User: Which surface does this 90-residue minibinder cover on its target, a DUF4450 domain-containing protein from Flavobacterium?

Target: MNFKKILSSFIICFSAISFAQNSITEIETDKGIRYITTDIDYQVTGTYSFKGAEPIVVLNSDGTGIYQLHDQPQRTMIWGMECNKNGELKFVKGFDNVKYFLFYKYNSSLDAETEEKWNKVDFTIHLNSLKMFINGERAKNFTPKE

Starting binder: QQEEQEEQQEEQEEQQEGGGGSNEPPPQDYEMIQQVMRSWRQNGGTAAAAEAAIQLVKANPQLFSSKRAKFAALRFLRFLRRAAEKREAQ

Modelled complex:
Amino acid sequence: MNFKKILSSFIICFSAISFAQNSITEIETDKGIRYITTDIDYQVTGTYSFKGAEPIVVLNSDGTGIYQLHDQPQRTMIWGMECNKNGELKFVKGFDNVKYFLFYKYNSSLDAETEEKWNKVDFTIHLNSLKMFINGERAKNFTPKE
Amino acid sequence: QQEEQEEQQEEQEEQQEGGGGSNEPPPQDYEMIQQVMRSWRQNGGTAAAAEAAIQLVKANPQLFSSKRAKFAALRFLRFLRRAAEKREAQ
Repeated sequence: MNFKKILSSFIICFSAISFAQNSITEIETDKGIRYITTDIDYQVTGTYSFKGAEPIVVLNSDGTGIYQLHDQPQRTMIWGMECNKNGELKFVKGFDNVKYFLFYKYNSSLDAETEEKWNKVDFTIHLNSLKMFINGERAKNFTPKE
Repeated sequence: QQEEQEEQQEEQEEQQEGGGGSNEPPPQDYEMIQQVMRSWRQNGGTAAAAEAAIQLVKANPQLFSSKRAKFAALRFLRFLRRAAEKREAQ
């Protein structure tokens, strides 16, 4: 029995509805070419805060946002979650969690001579408790935004 | 409620298996999870499609190389179904 044929039959029955995979962006990082997307299958857009009102991370659905480091000013950036060239999200799955790879690049440098590059941090969701972690730090508050 | 009891039973079964190896699915199970996610997304990423995928996985445990991998896939699908339910509510 071809078990992947069972899954393929399921796909065939429903695949005529459609999909729009036009949010995939090729980016050049210091470790080579990567692909990112903001077309995420669950609600990650909104405002994350970590100790209280600050620092914050804001993920907007249009791929813009804010990434604030501790004790630093808020800075605007562009972002996406790592995927393959076909738009499939990359992840590392544990029993109770899933880890995605958040890329972001600041829109302008704090130093006029510094060229901004893509930064990569872990984005982890604990699937039962719905706790979310950015760069290993738990977000104390998350305010979803469409 | 019922689903929380199922999840607790699944955790107990995983511990009884001894839980060997890494915290990551083997490559073949990872690819199966990706195929299920692709199917769900191609079917509109709805709560109903996630429920159908959950039932498919429950009915076909042989899709995964271990109970541990199957339960990991089910946890992920239940999370995606919850996310879809929230979107569909408003």

Advisor: It covers the target's hydrophobic helix around F3 and L7, the strands and loop from F91 to V98, an acidic loop carrying D39, D41 and Y42, and a patch around L127 and L130. All structures and binding changes here come from computation, not experiment.

User: Taking the best design so far as the baseline, what does R68F+R75L do?

Advisor: Computed binding drops sharply. In binder helix 4, R68 rests against target F95, while R75 hydrogen-bonds to that residue's backbone and pairs with target D96. Leucine can do neither of R75's jobs, a plausible cause, though the variant cannot be placed reliably.

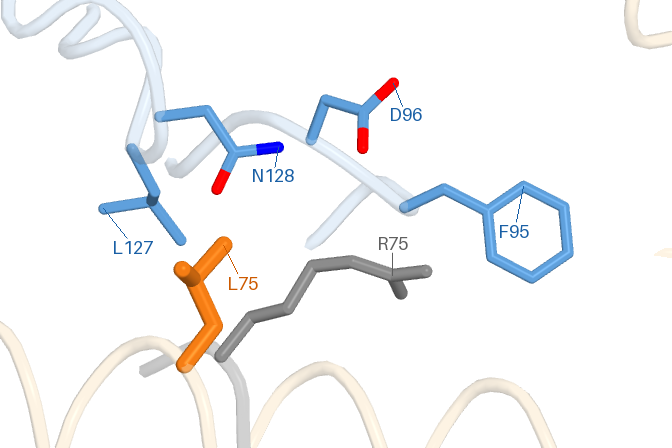
R75L overlaid on the baseline near target F95 and D96, with the old side chain gray, the new one orange and target residues blue. Each close-up shows one of several predicted models, with close polar atoms joined by dashes; the text counts only contacts that most of the models share.

User: And I33W+F76I?

Advisor: The model makes this variant far less likely to bind. Binder I33, in helix 2, and F76, in helix 4, both lie against target F91, and F76 also meets target V98. Enlarging one and shrinking the other may spoil that fit, but the new contacts are uncertain.

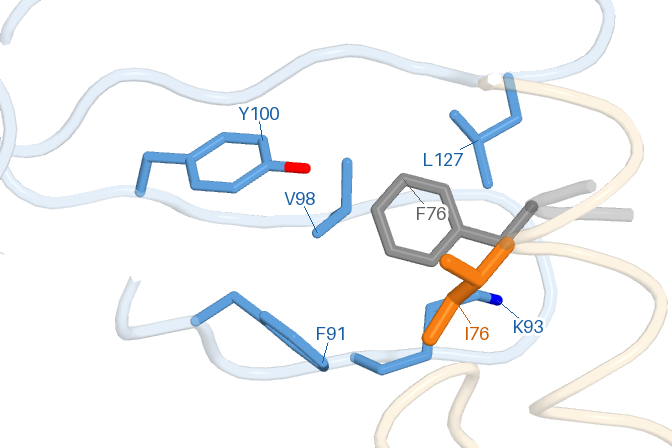
F76I overlaid on the baseline near target F91, K93 and V98.

User: What about W40Y?

Advisor: Computed binding goes down. Binder W40, in helix 2, leans on target D41. Tyrosine's smaller ring may cover that loop less well, although no dependable arrangement emerges.

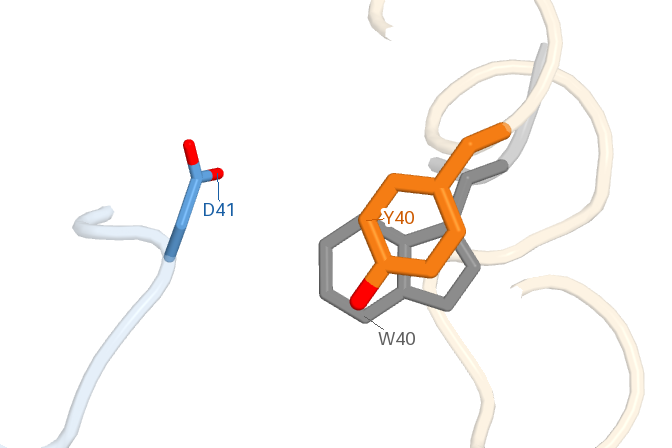
W40Y beside target D41.

User: And S39T+W40Y?

Advisor: Here computed binding falls steeply, again without a trustworthy placement. Binder S39 sits against target I11. Since the loss exceeds that of W40Y alone, threonine's extra methyl may fit poorly there.

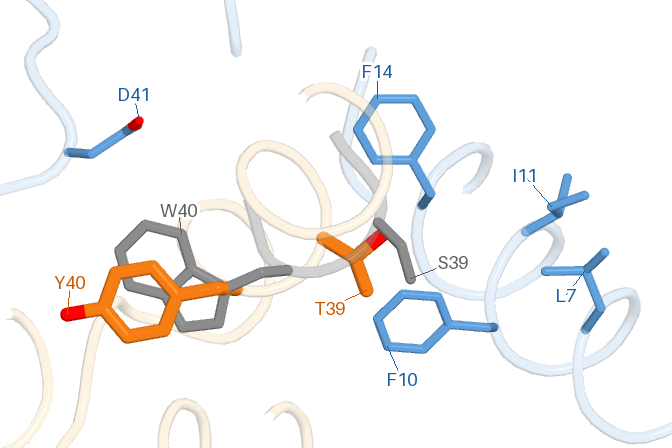
S39T+W40Y with target I11, F14 and D41.

User: How does L56F fare?

Advisor: Predicted binding stays about level, so leucine remains. In binder helix 3, L56 only grazes target L7, whereas phenylalanine settles against target I6, L7 and F10. The added hydrophobic contact brings no evident benefit.

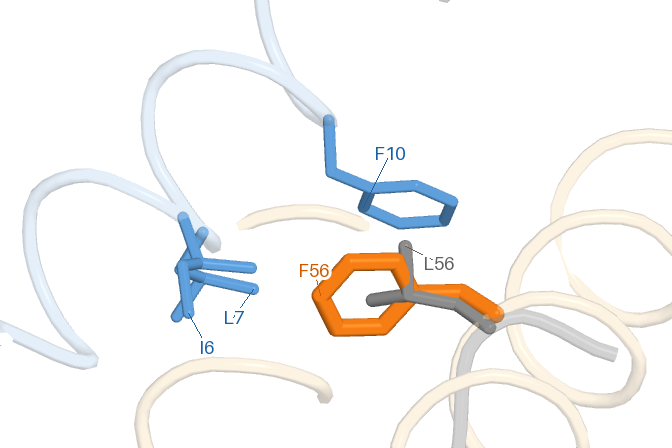
L56F with target I6, L7 and F10.

User: What does R68E do?

Advisor: It leaves computed binding essentially unchanged and is not kept. Glutamate only brushes target F95, where arginine lies close, and the binder shifts, pairing its E10 with target K131. Arginine seems dispensable here.

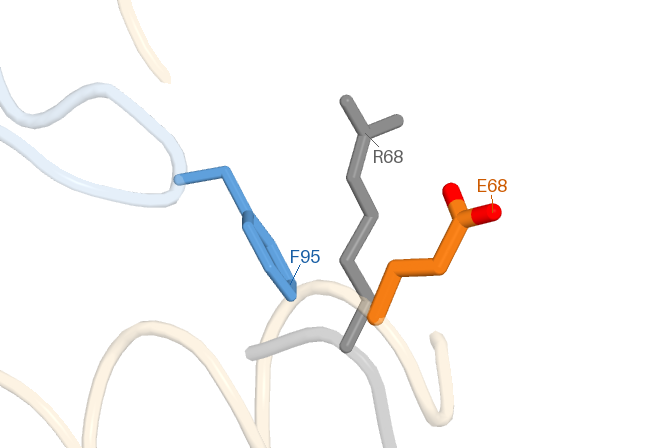
R68E beside target F95.

User: And Q42N+R75V?

Advisor: Binding becomes much less likely, by the model, with no reliable placement. Binder Q42 only skims target I17 and S18, while valine at 75 cannot form arginine's bonds to target F95 and D96. Both variants lacking R75 fare badly, which suggests it matters, though neither isolates it.

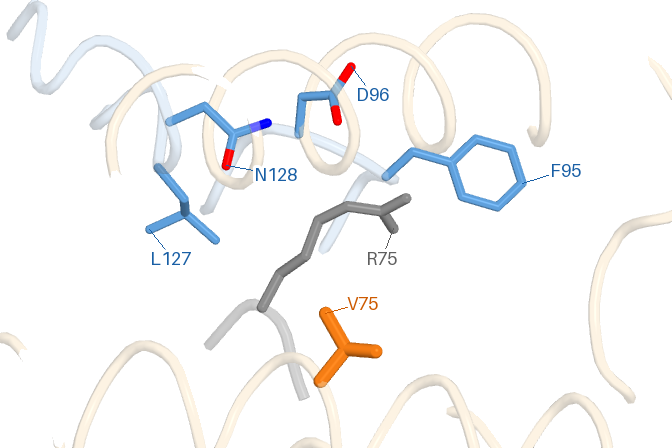
R75V overlaid on the baseline near target F95 and D96.

User: What happens with M32W?

Advisor: Computed binding goes down a long way. Binder M32, in helix 2, lightly touches target L7. A rigid, bulky tryptophan may not fit where flexible methionine does, but its position is unresolved.

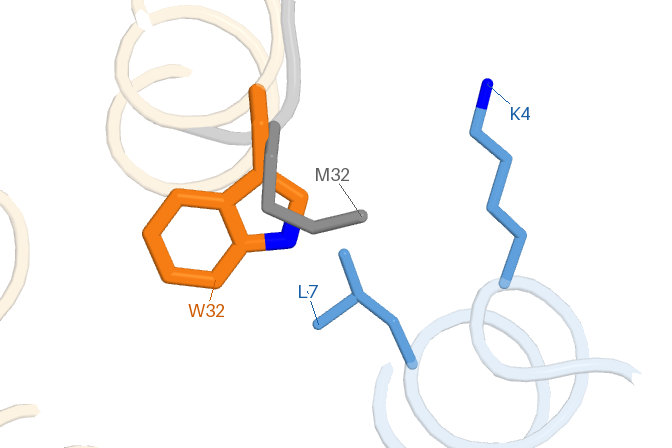
M32W overlaid on the baseline near target K4 and L7.

User: How about E11D+R41G?

Advisor: The model finds binding far less likely and settles on no clear arrangement. Binder E11, in helix 1, sits near the like-charged target D96, and aspartate keeps that charge. Binder R41 forms salt bridges with target D39 and D41. Glycine cannot, and may also loosen helix 2, making it the likelier cause.

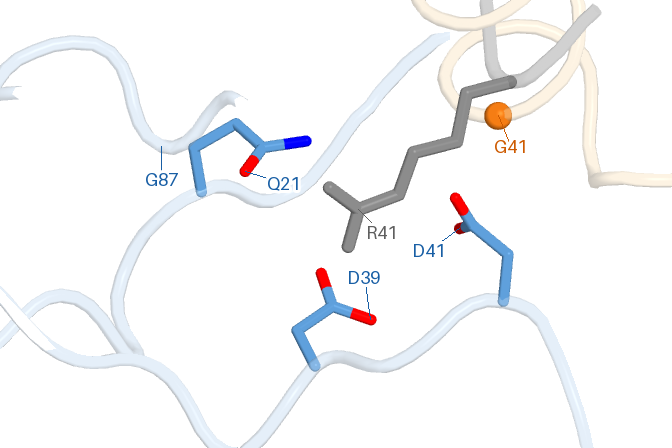
R41G overlaid on the baseline near target D39 and D41.

User: And L56Q+R87V?

Advisor: There is a large fall in computed binding. Glutamine brings a polar group to a position near target L7, and valine lacks the donor that binder R87 offers to target D41's backbone. Either could matter, and the new contacts are too uncertain to say.

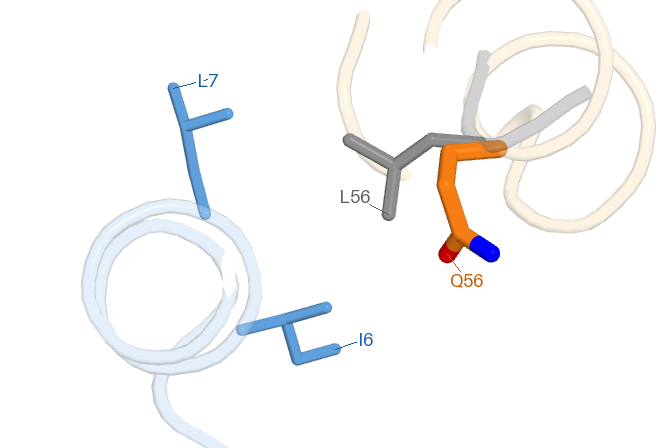
L56Q overlaid on the baseline near target I6 and L7.

User: What about W40K+Q42T?

Advisor: This variant is much less likely to bind, by the model, and has no firm placement. It replaces the ring lying against target D41 and the glutamine near target I17 and S18. Every swap of binder W40 accompanies a loss, so its broad ring probably counts, though Q42T may contribute.

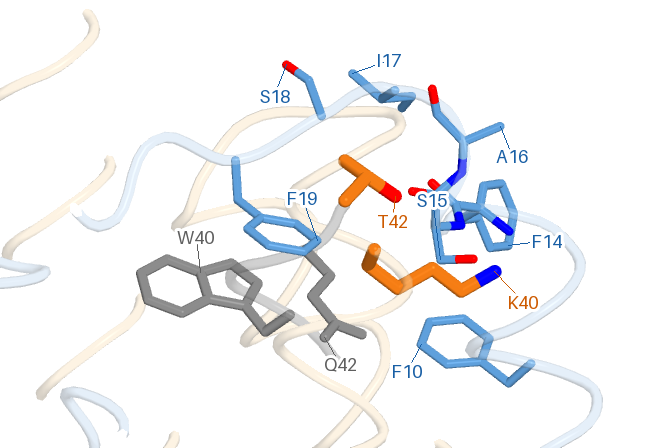
W40K+Q42T overlaid on the baseline near target F14, I17 and S18.

User: How does N60Y+K86W compare?

Advisor: Computed binding hardly moves, so the starting design remains the baseline. Neither original residue holds a lasting contact. The loop tyrosine reaches target F3 and I6, and the helix 4 tryptophan meets target Q43 and E146, to no apparent advantage.

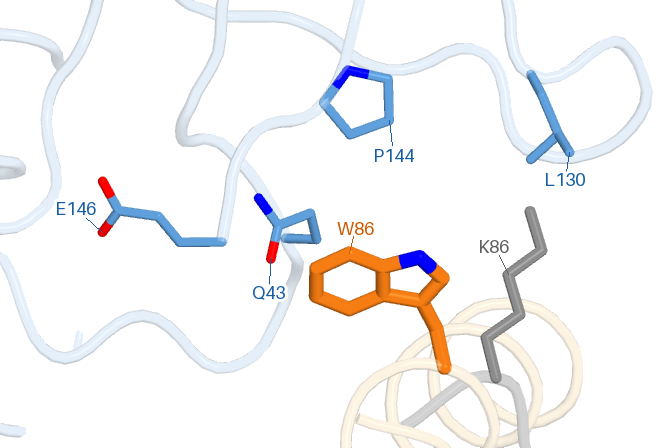
K86W with target Q43 and E146.

User: And M37H+G45K?

Advisor: Computed binding goes up, and this becomes the baseline. Neither old residue engages the target consistently. Now binder H37, in helix 2, hydrogen-bonds to target D41 and lies against target F91, while K45, in the following loop, forms a salt bridge with target D39. Binder Y30 and I33 lose their packing against target F91. Complementing the acidic loop probably explains the gain, though neither swap is tested alone.

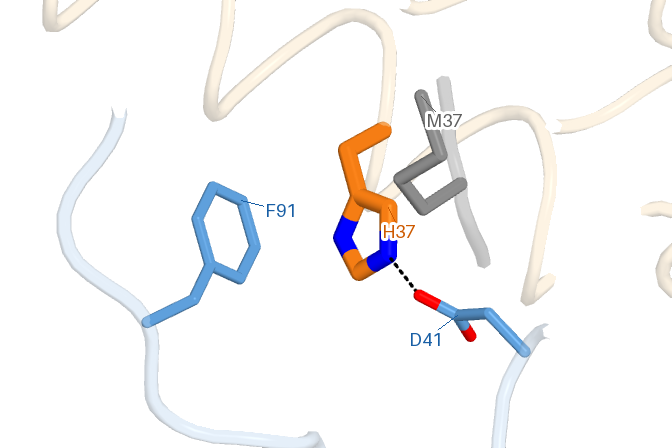
M37H with target D41 and F91.

User: What does Q35A+F79V do?

Advisor: The model rates it more likely to bind, so both swaps join the baseline. In binder helix 2, A35 grazes target L7, where glutamine has no stable contact. In helix 4, V79 keeps phenylalanine's contacts with target Y42, L127 and L130 but loses I125, and binder L80 now reaches target Y42. A smaller hydrophobic residue may let the helix seat better, but the two swaps' effects cannot be separated.

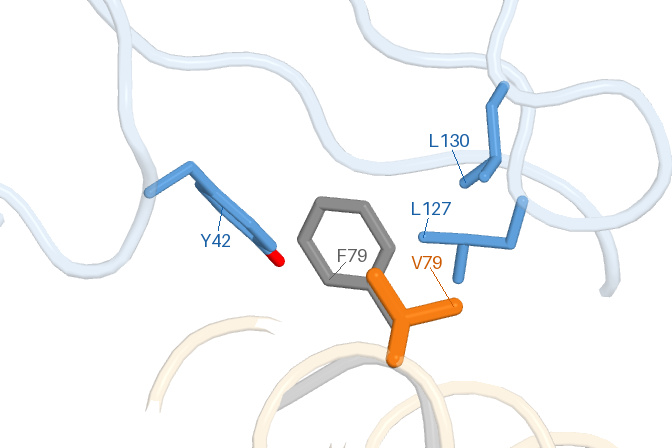
F79V near target Y42, L127 and L130, with the old binder overlaid on the new pose.

User: How about E24H+F76D?

Advisor: Computed binding declines, and the baseline stands. Binder loop position 24 skims target V92 to F95 with either residue. Binder F76 nestles among target F91, K93, V98 and L127. Aspartate gains a salt bridge to target K93 and a hydrogen bond to target Y42 but gives up F91 and V98. Those bonds probably fail to repay the cost of placing a charge among hydrophobic groups.

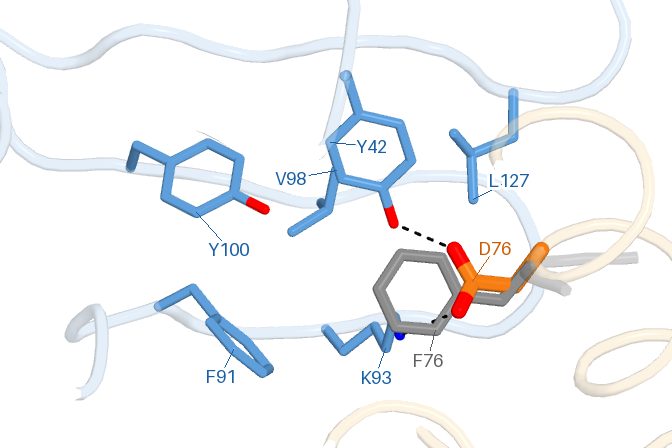
F76D with target Y42, F91, K93 and V98.

User: And Y30Q?

Advisor: Computed binding rises greatly, and the swap is kept. In binder helix 2, tyrosine hydrogen-bonds to target F91's backbone and rests on target V92 and K93. Glutamine bonds to K93's backbone instead while staying against that residue, and binder A72's backbone gains a hydrogen bond to K93 too. The slimmer side chain may allow a closer fit along this strand.

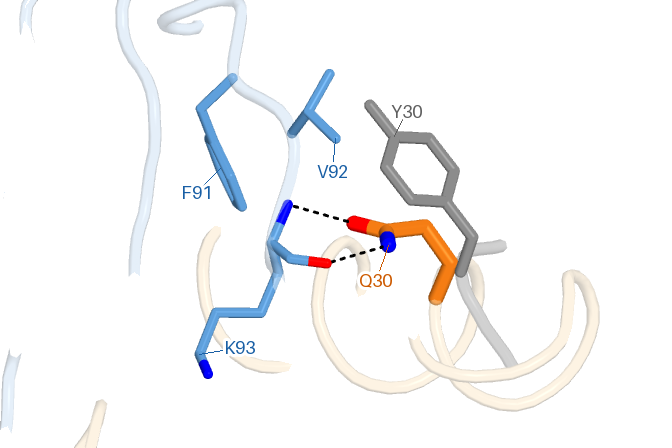
Y30Q with target F91, V92 and K93.

User: Which design comes out best overall?

Advisor: The one carrying Y30Q+Q35A+M37H+G45K+F79V, which the model finds far more likely to bind than the start.

Its sequence: QQEEQEEQQEEQEEQQEGGGGSNEPPPQDQEMIQAVHRSWRQNGKTAAAAEAAIQLVKANPQLFSSKRAKFAALRFLRVLRRAAEKREAQ

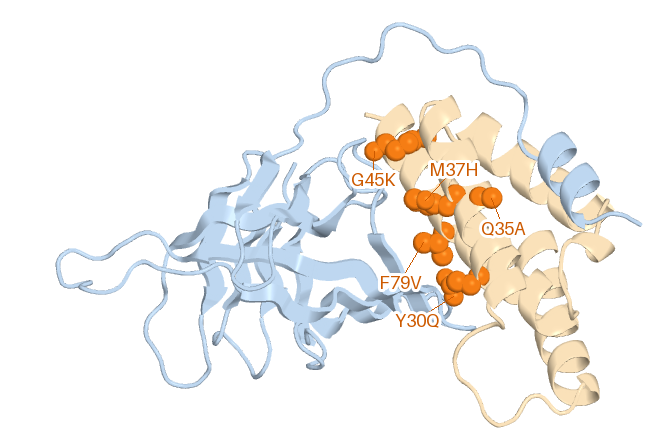
The whole final complex, with the target pale blue, the binder pale orange and the side chains that differ from the start as orange spheres.

User: What does this target want from a binder?

Advisor: The predictions favor hydrogen-bond donors and positive charges facing the target's D39 to D41 loop, supplied by binder H37, R41, K45 and R87, with W40's broad ring alongside. Along target F91 to D96, they favor glutamine at binder position 30 to bond with the backbone, and probably arginine at 75 to pair with D96. The hydrophobic surface around target F91, V98 and L127 appears to suit an aromatic ring at binder 76 and a compact nonpolar residue at 79. Several of these preferences rest on paired swaps.

They argue against tryptophan at binder 32, a smaller ring at 40, and probably threonine at 39, a charge at 76 or removing the arginines at 41, 75 and 87. Extra aromatic contacts at binder 56, 60 and 86 bring no predicted gain.